Substitutions in a minibinder against a halobacterial DUF7344 protein

The starting design is a helical minibinder of 87 residues, directed at a DUF7344 domain-containing protein from Halobacteria.

Target sequence: MSQTLTEFTDDLPRIADLTETERHTLLRDDRRRLVLDVFAERPSTVTLSEVATEIDAREGGYDADSDAVERVEVSLHHTHLPKMDELGVLSYRPETHHIVQ

Starting design: MKMSEEEIKKLKEKGIEDYLKYFGIDEEDLSPDSYLSVLGEALVAAKKKKDPKFEKYKEIYKKYRDDAIEYAKKYGYDYLIEYLNKI

A model of the two together, with the target as the first chain:
Amino acid sequence: MSQTLTEFTDDLPRIADLTETERHTLLRDDRRRLVLDVFAERPSTVTLSEVATEIDAREGGYDADSDAVERVEVSLHHTHLPKMDELGVLSYRPETHHIVQ
Amino acid sequence: MKMSEEEIKKLKEKGIEDYLKYFGIDEEDLSPDSYLSVLGEALVAAKKKKDPKFEKYKEIYKKYRDDAIEYAKKYGYDYLIEYLNKI
């Protein structure tokens, strides 16, 4: 778990400021790690749909379909993005579904 | 706005954890405020699947409908509320 953490510091400067407990909370979930990977590759503002599509592609290897991507969107919108926003590692604008670094 | 621990226990007895798994949500990651929104998503999915649990979830959702509307406006769930009001 801890050996993957340092790779994200350059892309999300607030990760270095987290306590050990906060970093564990952030990184214990595979989808939260994938969100960070997407932002390391796309340093601009992205939408919920764009991130969910990319995560679905990385998780299953299947062609993205609307039901699979929608399930990822549900988890991101209702749990992961709010939690990552609360930890200060990104800004999620739920009313517009935009994620800002 | 958040559901009581007793109400969450009732949802678990009615199988809400199957829908958490369906969405890929770990309960540990849910905030106290997000359980109500996840119930709304479960209601939509149950309706589509013709899952008999739909009526049970609908009964609980109705108790919190005004709170769910306020939460959805704050968190961009307008599409969800429009759908749920039709069912």
């Amino acid at each position: 778990m801890s050996q993957t953490l340092t790779e994200f510091t350059d892309d999300l400067p607030r990760i270095a400021d987290l306590t050990e407990t906060e970093r564990h909370t952030l990184l214990r979930d595979d989808r939260r790690r994938l969100v960070l990977d997407v932002f390391a590759e796309r340093p601009s503002t992205v939408t919920l749909s764009e991130v969910a599509t990319e995560i679905d592609a990385r998780e299953g290897g299947y062609d993205a379909d609307s039901d699979a991507v929608e399930r990822v969107e549900v988890s991101l919108h209702h749990t992961h993005l709010p939690k990552m926003d609360e930890l200060g590692v990104l800004s999620y604008r739920p009313e517009t579904h935009h994620i800002v670094q | 706005m958040k559901m009581s621990e007793e109400e969450i226990k009732k949802l678990k007895e009615k199988g809400i954890e199957d829908y958490l798994k369906y969405f890929g949500i770990d309960e540990e990651d849910l905030s106290p405020d997000s359980y109500l929104s996840v119930l709304g998503e479960a209601l939509v999915a149950a309706k589509k699947k013709k899952d008999p649990k739909f009526e049970k979830y609908k009964e609980i959702y109705k108790k919190y409908r005004d709170d769910a509307i306020e939460y959805a406006k704050k968190y961009g769930y307008d599409y969800l509320i429009e759908y749920l009001n039709k069912i």

Binder Y22 and F23, on helix 2, lie against target R71, with F23 also reaching target V74 and R31. In the following loop, I25 packs against target S75 and T79, while D26, E28 and D29 form salt bridges with target R28, and D29 also with R32. Binder S37, V38 and E41 on helix 3 gather around target H78, joined by Y77, and binder Y75 rests on target P94.

All structures here are computed, and every effect on binding is a judgment drawn from the predicted interface, not a measurement. Substitutions always refer to the binder, and each mutant is made from, and compared with, the running best.

1. V38I + Y77L ranks better and becomes the running best. Isoleucine keeps the helix 3 contact with target H78 and offers it a little more hydrocarbon surface. In the loop, leucine still packs against target H77 but gives up the tyrosine's packing and hydrogen bond with H78. That bond appears dispensable, although the gain cannot be assigned to either substitution.

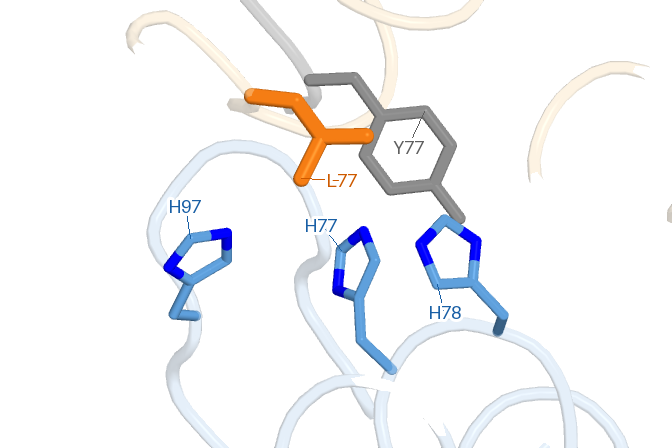
Y77L beside target H77, H78 and H97, with the old side chain in gray, the new one in orange and target residues in blue. Throughout, dashed lines are the polar contacts of just the one model drawn; some don't hold up in repeat predictions, and the text doesn't count them.

2. I25Y + Y75K ranks far worse, and no reliable pose emerges. Binder I25 had fitted against target S75 and T79, and Y75, on helix 4, against target H77 and P94. A bulky ring may crowd the first site, or lysine may suit the second poorly.

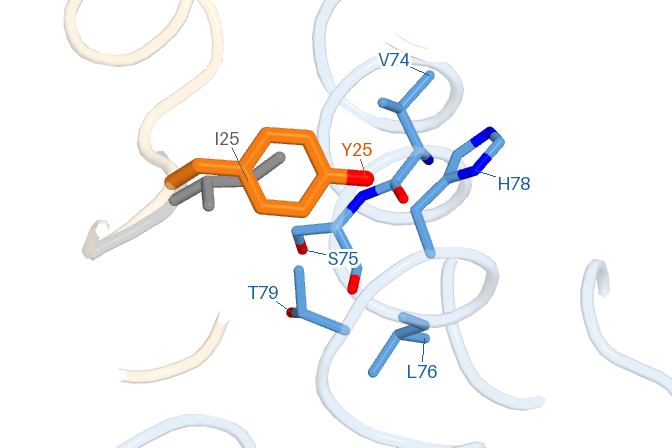
I25Y near target S75, H78 and T79, overlaid on the earlier design's pose.

3. With Y22R + E28I + Y71M + K74Y, the modelled interface deteriorates sharply, leaving the binder's placement uncertain. Binder Y71 and K74 only grazed the target, so the other changes are likelier causes. Arginine at 22 would face the like-charged target R71, and isoleucine at 28 cannot keep the salt bridge to target R28.

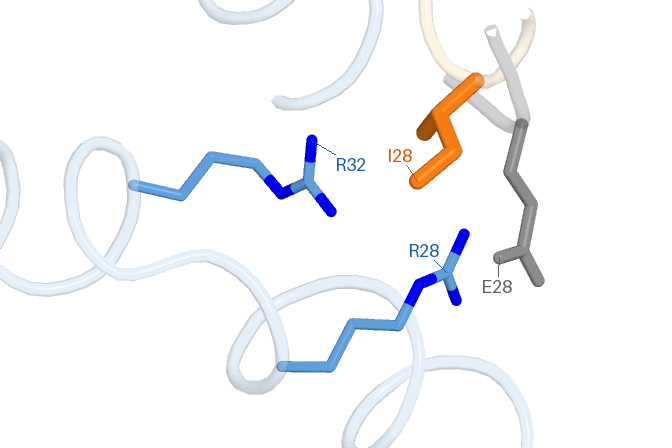
E28I with target R28 and R32, superimposed on the earlier pose.

4. S37L + Y75E is predicted to be advantageous, and both substitutions are carried forward. Leucine exchanges the serine's hydrogen bond to target H78 for packing against it. Glutamate gives up the tyrosine's packing on target H77 and P94, but hydrogen-bonds to H77 and retains a backbone bond with target H97. A nonpolar neighbor for one histidine and a polar partner for the other seem to work well together.

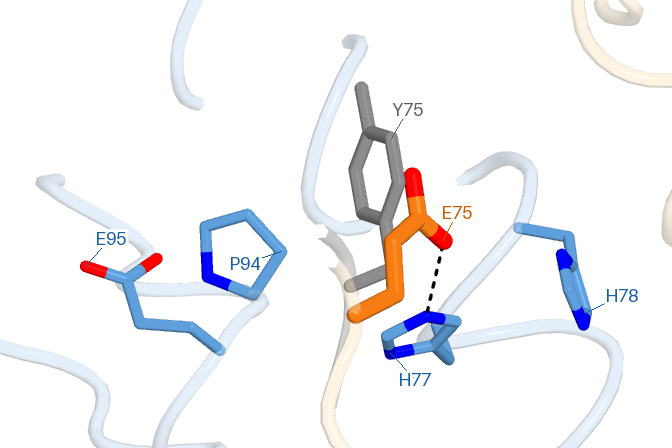
Y75E among target H77, H78, P94 and E95.

5. I25L + E41D ranks much lower. The pose shifts, neither new residue holds a steady contact, and binder Y22 and F23 lose their backbone hydrogen bonds to target R71 and R31. E41 had packed against target V74 and H78 while hydrogen-bonding to H78. Aspartate has the same charge but may be too short to do this, though the altered branching at 25 could also contribute.

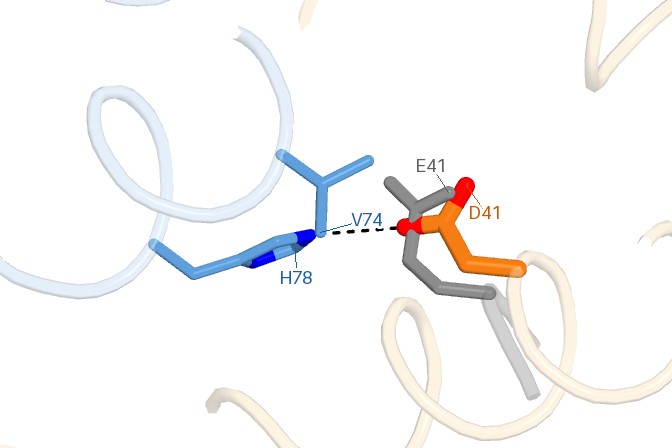
E41D next to target V74 and H78.

6. E28Y + D29N + L30I + L77K is predicted to be severely damaging, with no dependable binding mode. It neutralizes two loop acids that paired with target arginines, reshapes a contact with target T79, and puts a charge where leucine met target H77. The missing salt bridges are a plausible cause, but are not tested separately.

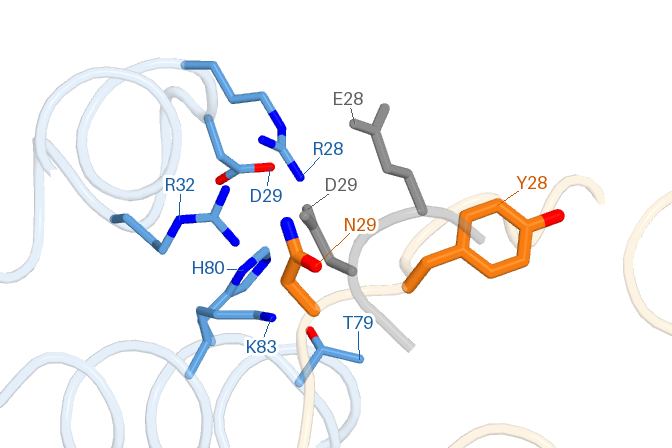
D29N and E28Y near target R28, R32 and K83, laid over the earlier pose.

7. I25L + I38Y + E41Y + E75K ranks far lower, even though many contacts survive. L25 packs against target S75 and T79 as isoleucine did, which points toward E41D as the greater problem in mutant 5. Y41 reproduces the glutamate's contacts, and Y38 trades target H78 for packing on V74 and a hydrogen bond to T79. The clearest loss is at binder position 75, where lysine finds no stable partner.

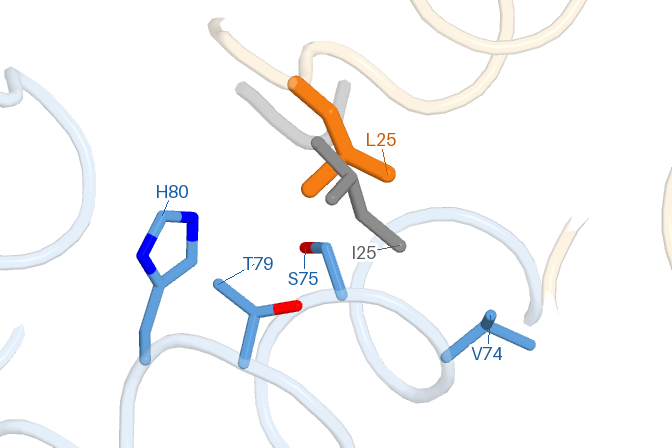
I25L alongside target V74, S75 and T79.

8. For Y22R + I25S the ranking falls steeply, and the complex cannot be modelled with confidence. Tyrosine had both packed against and hydrogen-bonded to target R71, which an arginine would tend to repel. Serine, meanwhile, removes most of the nonpolar surface that met target S75 and T79. Either could undermine this side of the interface.

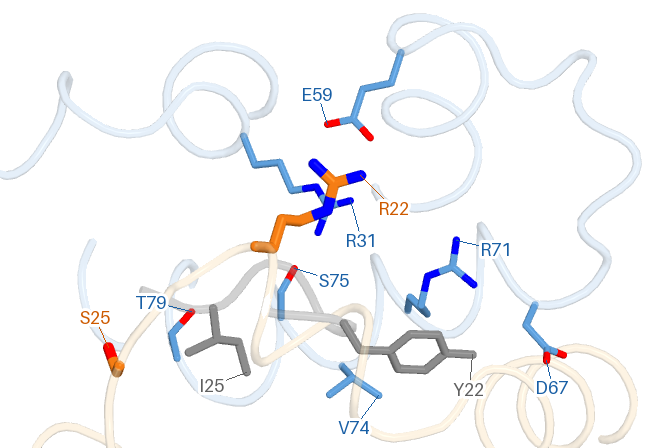
Y22R and I25S near target R71, S75 and T79, placed on the earlier pose.

9. D29E + S34H + E41D + E75K ranks far worse and yields no trustworthy pose. It lengthens the acid that bridged target R28 and R32 and adds bulk at the edge of target H78. It also alters both glutamates that hydrogen-bonded to target H78 and H77. Those last two changes recur from earlier poor mutants, making them the natural suspects.

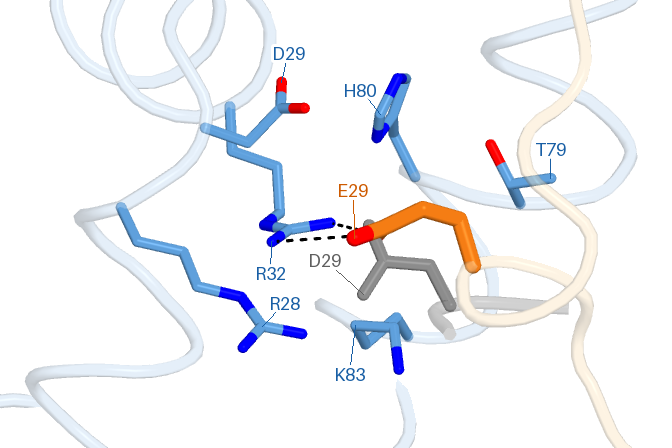
D29E in the vicinity of target R28, R32 and K83.

10. E28D + D29S + L37Y + Y79F is predicted to be highly damaging, and the docking becomes uncertain. Binder Y79 scarcely reached target V74. More probably, the shortened acid at 28 and the missing charge at 29 weaken pairing with target R28 and R32, or tyrosine at 37 is too large beside target H78.

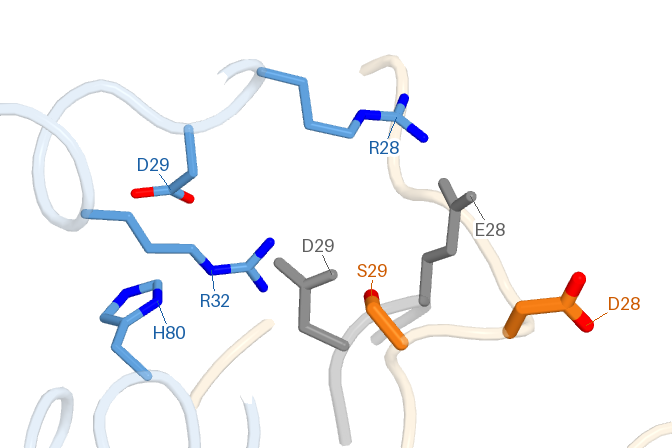
D29S and E28D with target R28, D29 and R32.

11. I38Y + E75K ranks much lower. Y38 packs against target V74 and H78 and hydrogen-bonds to T79, while K75 loses the glutamate's bonds with target H77 and H97. This pair produces a large drop without the other substitutions of mutant 7, so that result says little about I25L or E41Y. The tyrosine's extra contacts either fail to compensate or reflect an awkward fit.

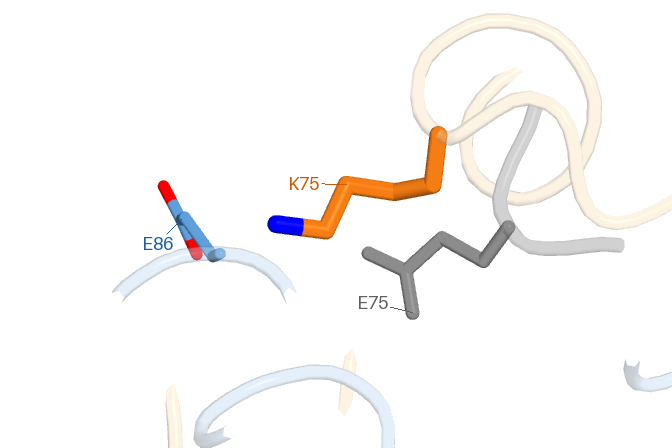
E75K and target E86, with the old binder laid onto the new pose.

12. G24L + D29W ranks far worse, without a credible pose. Binder G24 lay at the margin of target R31, S75 and H80, where leucine may lack room or restrict the loop's turn. Tryptophan at 29 removes a close like-charge approach to target D29, but also the salt bridges to target R28 and R32.

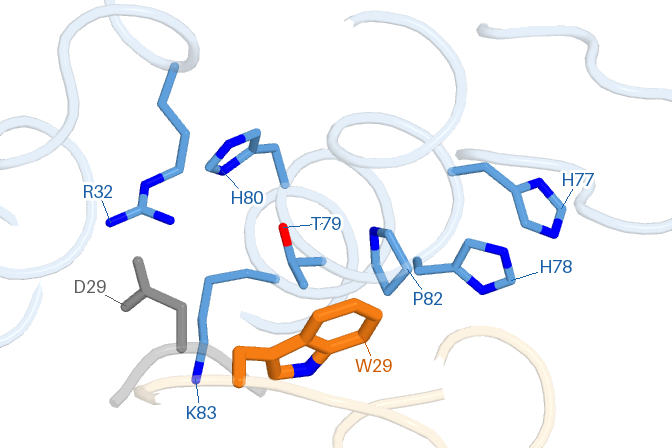
D29W near target R32, H80 and K83, overlaid on the earlier pose.

13. With F23H + L37A, the modelled interface deteriorates greatly. Histidine still packs against target R71 and V74 but lacks the backbone hydrogen bond to R31, and alanine hardly reaches target H78. Binder Y22 also loses its backbone bond to target R71, and E41 its packing on V74. Less hydrophobic surface at the two positions appears to loosen their neighbors too.

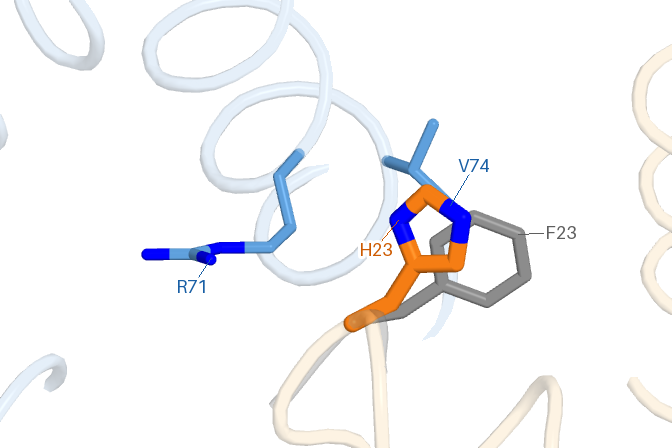
F23H against target R71 and V74.

14. F23N + D29W + E75Q + G76T ranks far lower, and no pose is well supported. The ring that lay on target R71 and V74 is gone, as are the charges facing target R28, R32 and H77. Threonine also replaces a loop glycine that skirted target P94, E95 and H97. With so many regions disturbed, no single cause stands out.

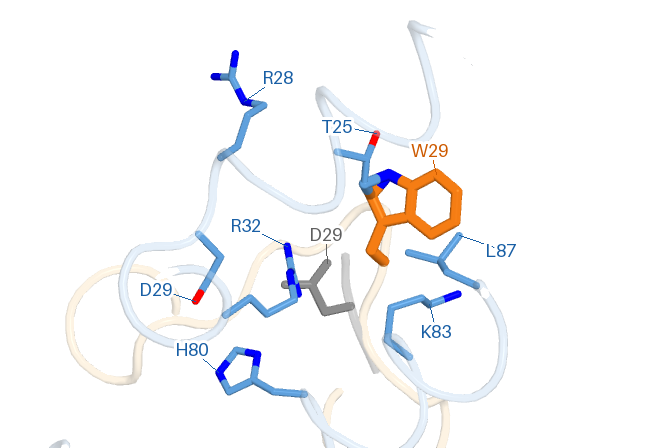
D29W amid target R28, D29, R32 and K83.

15. D29E + E75R ranks worse, though not drastically. E29 keeps the salt bridges to target R28 and R32 and avoids target D29, but binder E28 loses its own bridge to R28, perhaps through competition. R75 packs against target H77, hydrogen-bonds to its backbone and preserves the backbone bond with H97. A positive residue can therefore engage this site, which may explain the more moderate loss.

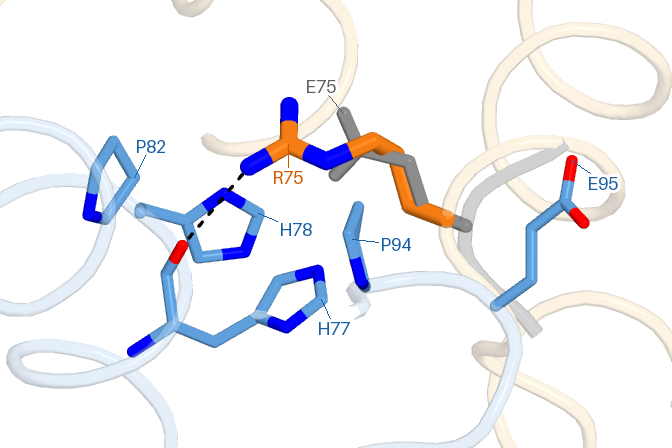
E75R beside target H77, P94 and E95.

16. K2S + S34T + Y71K + Y83R ranks higher and becomes the running best. Binder positions 2 and 71 make no lasting target contact before or after, and 34 still only brushes target H78. R83, on helix 5, forms a salt bridge to target E70, which binder K48 relinquishes. Binder G24 gains a backbone hydrogen bond with target H80, and D26 bridges to target R28. The arginine is the most visible contributor, but its effect is not isolated.

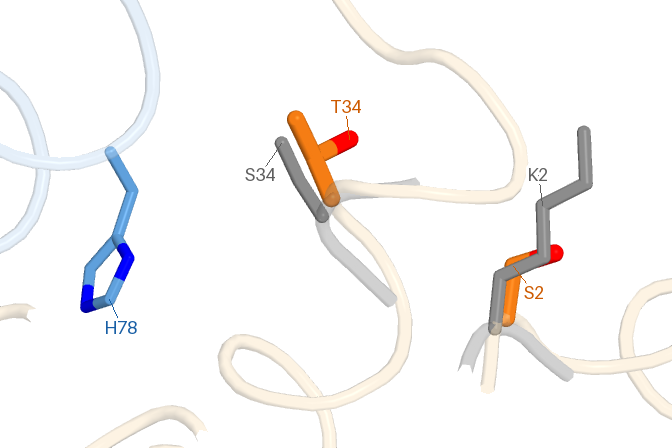
S34T and K2S, shown with target H78.

17. L37S + E75K is predicted to be strongly damaging. Serine still touches target H78, but lysine abandons target H77 and H97 and merely grazes E95. The contacts just gained by binder G24 and D26 also disappear. Serine occupied position 37 in the early designs, whereas every mutant with K75 ranks far worse, so lysine is the likelier cause, although it is never tested alone.

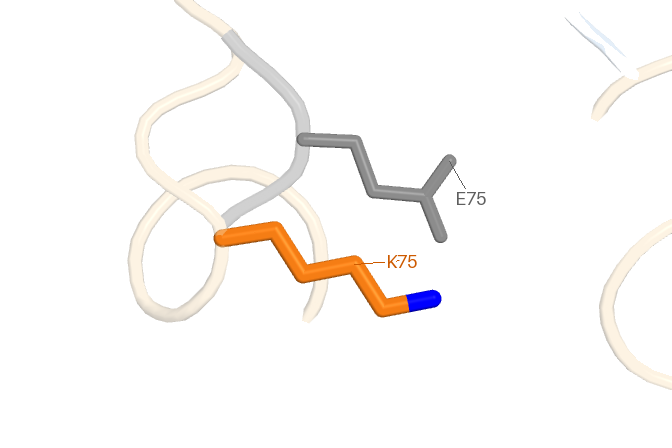
E75K, with the old binder laid onto the new pose and no target residue near enough to draw.

The best design overall is mutant 16, which carries K2S + S34T + S37L + V38I + Y71K + Y75E + Y77L + Y83R. It ranks far better than the starting design, and its interface is predicted with confidence.

Final design: MSMSEEEIKKLKEKGIEDYLKYFGIDEEDLSPDTYLLILGEALVAAKKKKDPKFEKYKEIYKKYRDDAIEKAKKEGLDYLIERLNKI

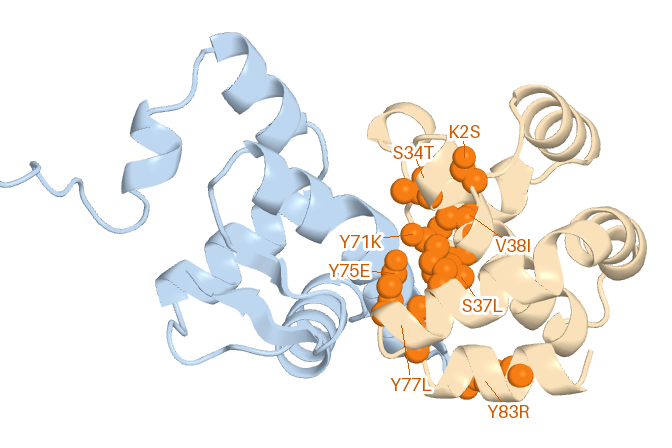
The final complex, with the target in pale blue, the binder in pale orange and side chains that differ from the start as orange spheres.

The predictions favor a binder that surrounds target H78 with medium-sized aliphatic side chains, L37 and I38, together with a glutamate at 41 long enough to hydrogen-bond to it. Target H77 is best served by binder E75 and L77. Aromatic residues at 22 and 23 cover target R71 and V74, followed by a glycine at 24 and an isoleucine at 25 that meets target S75 and T79. Acids at binder positions 26, 28 and 29 complement target R28 and R32, while binder K48 and R83 pair with target D67 and E70.

The predictions disfavor lysine at binder position 75 most consistently. They also count against removing the loop's negative charges, shortening E41, placing arginine at 22, making 23 more polar and putting tyrosine at 37 or 38. Because every mutant combines substitutions, these preferences are inferred from patterns and remain unproven for any single residue.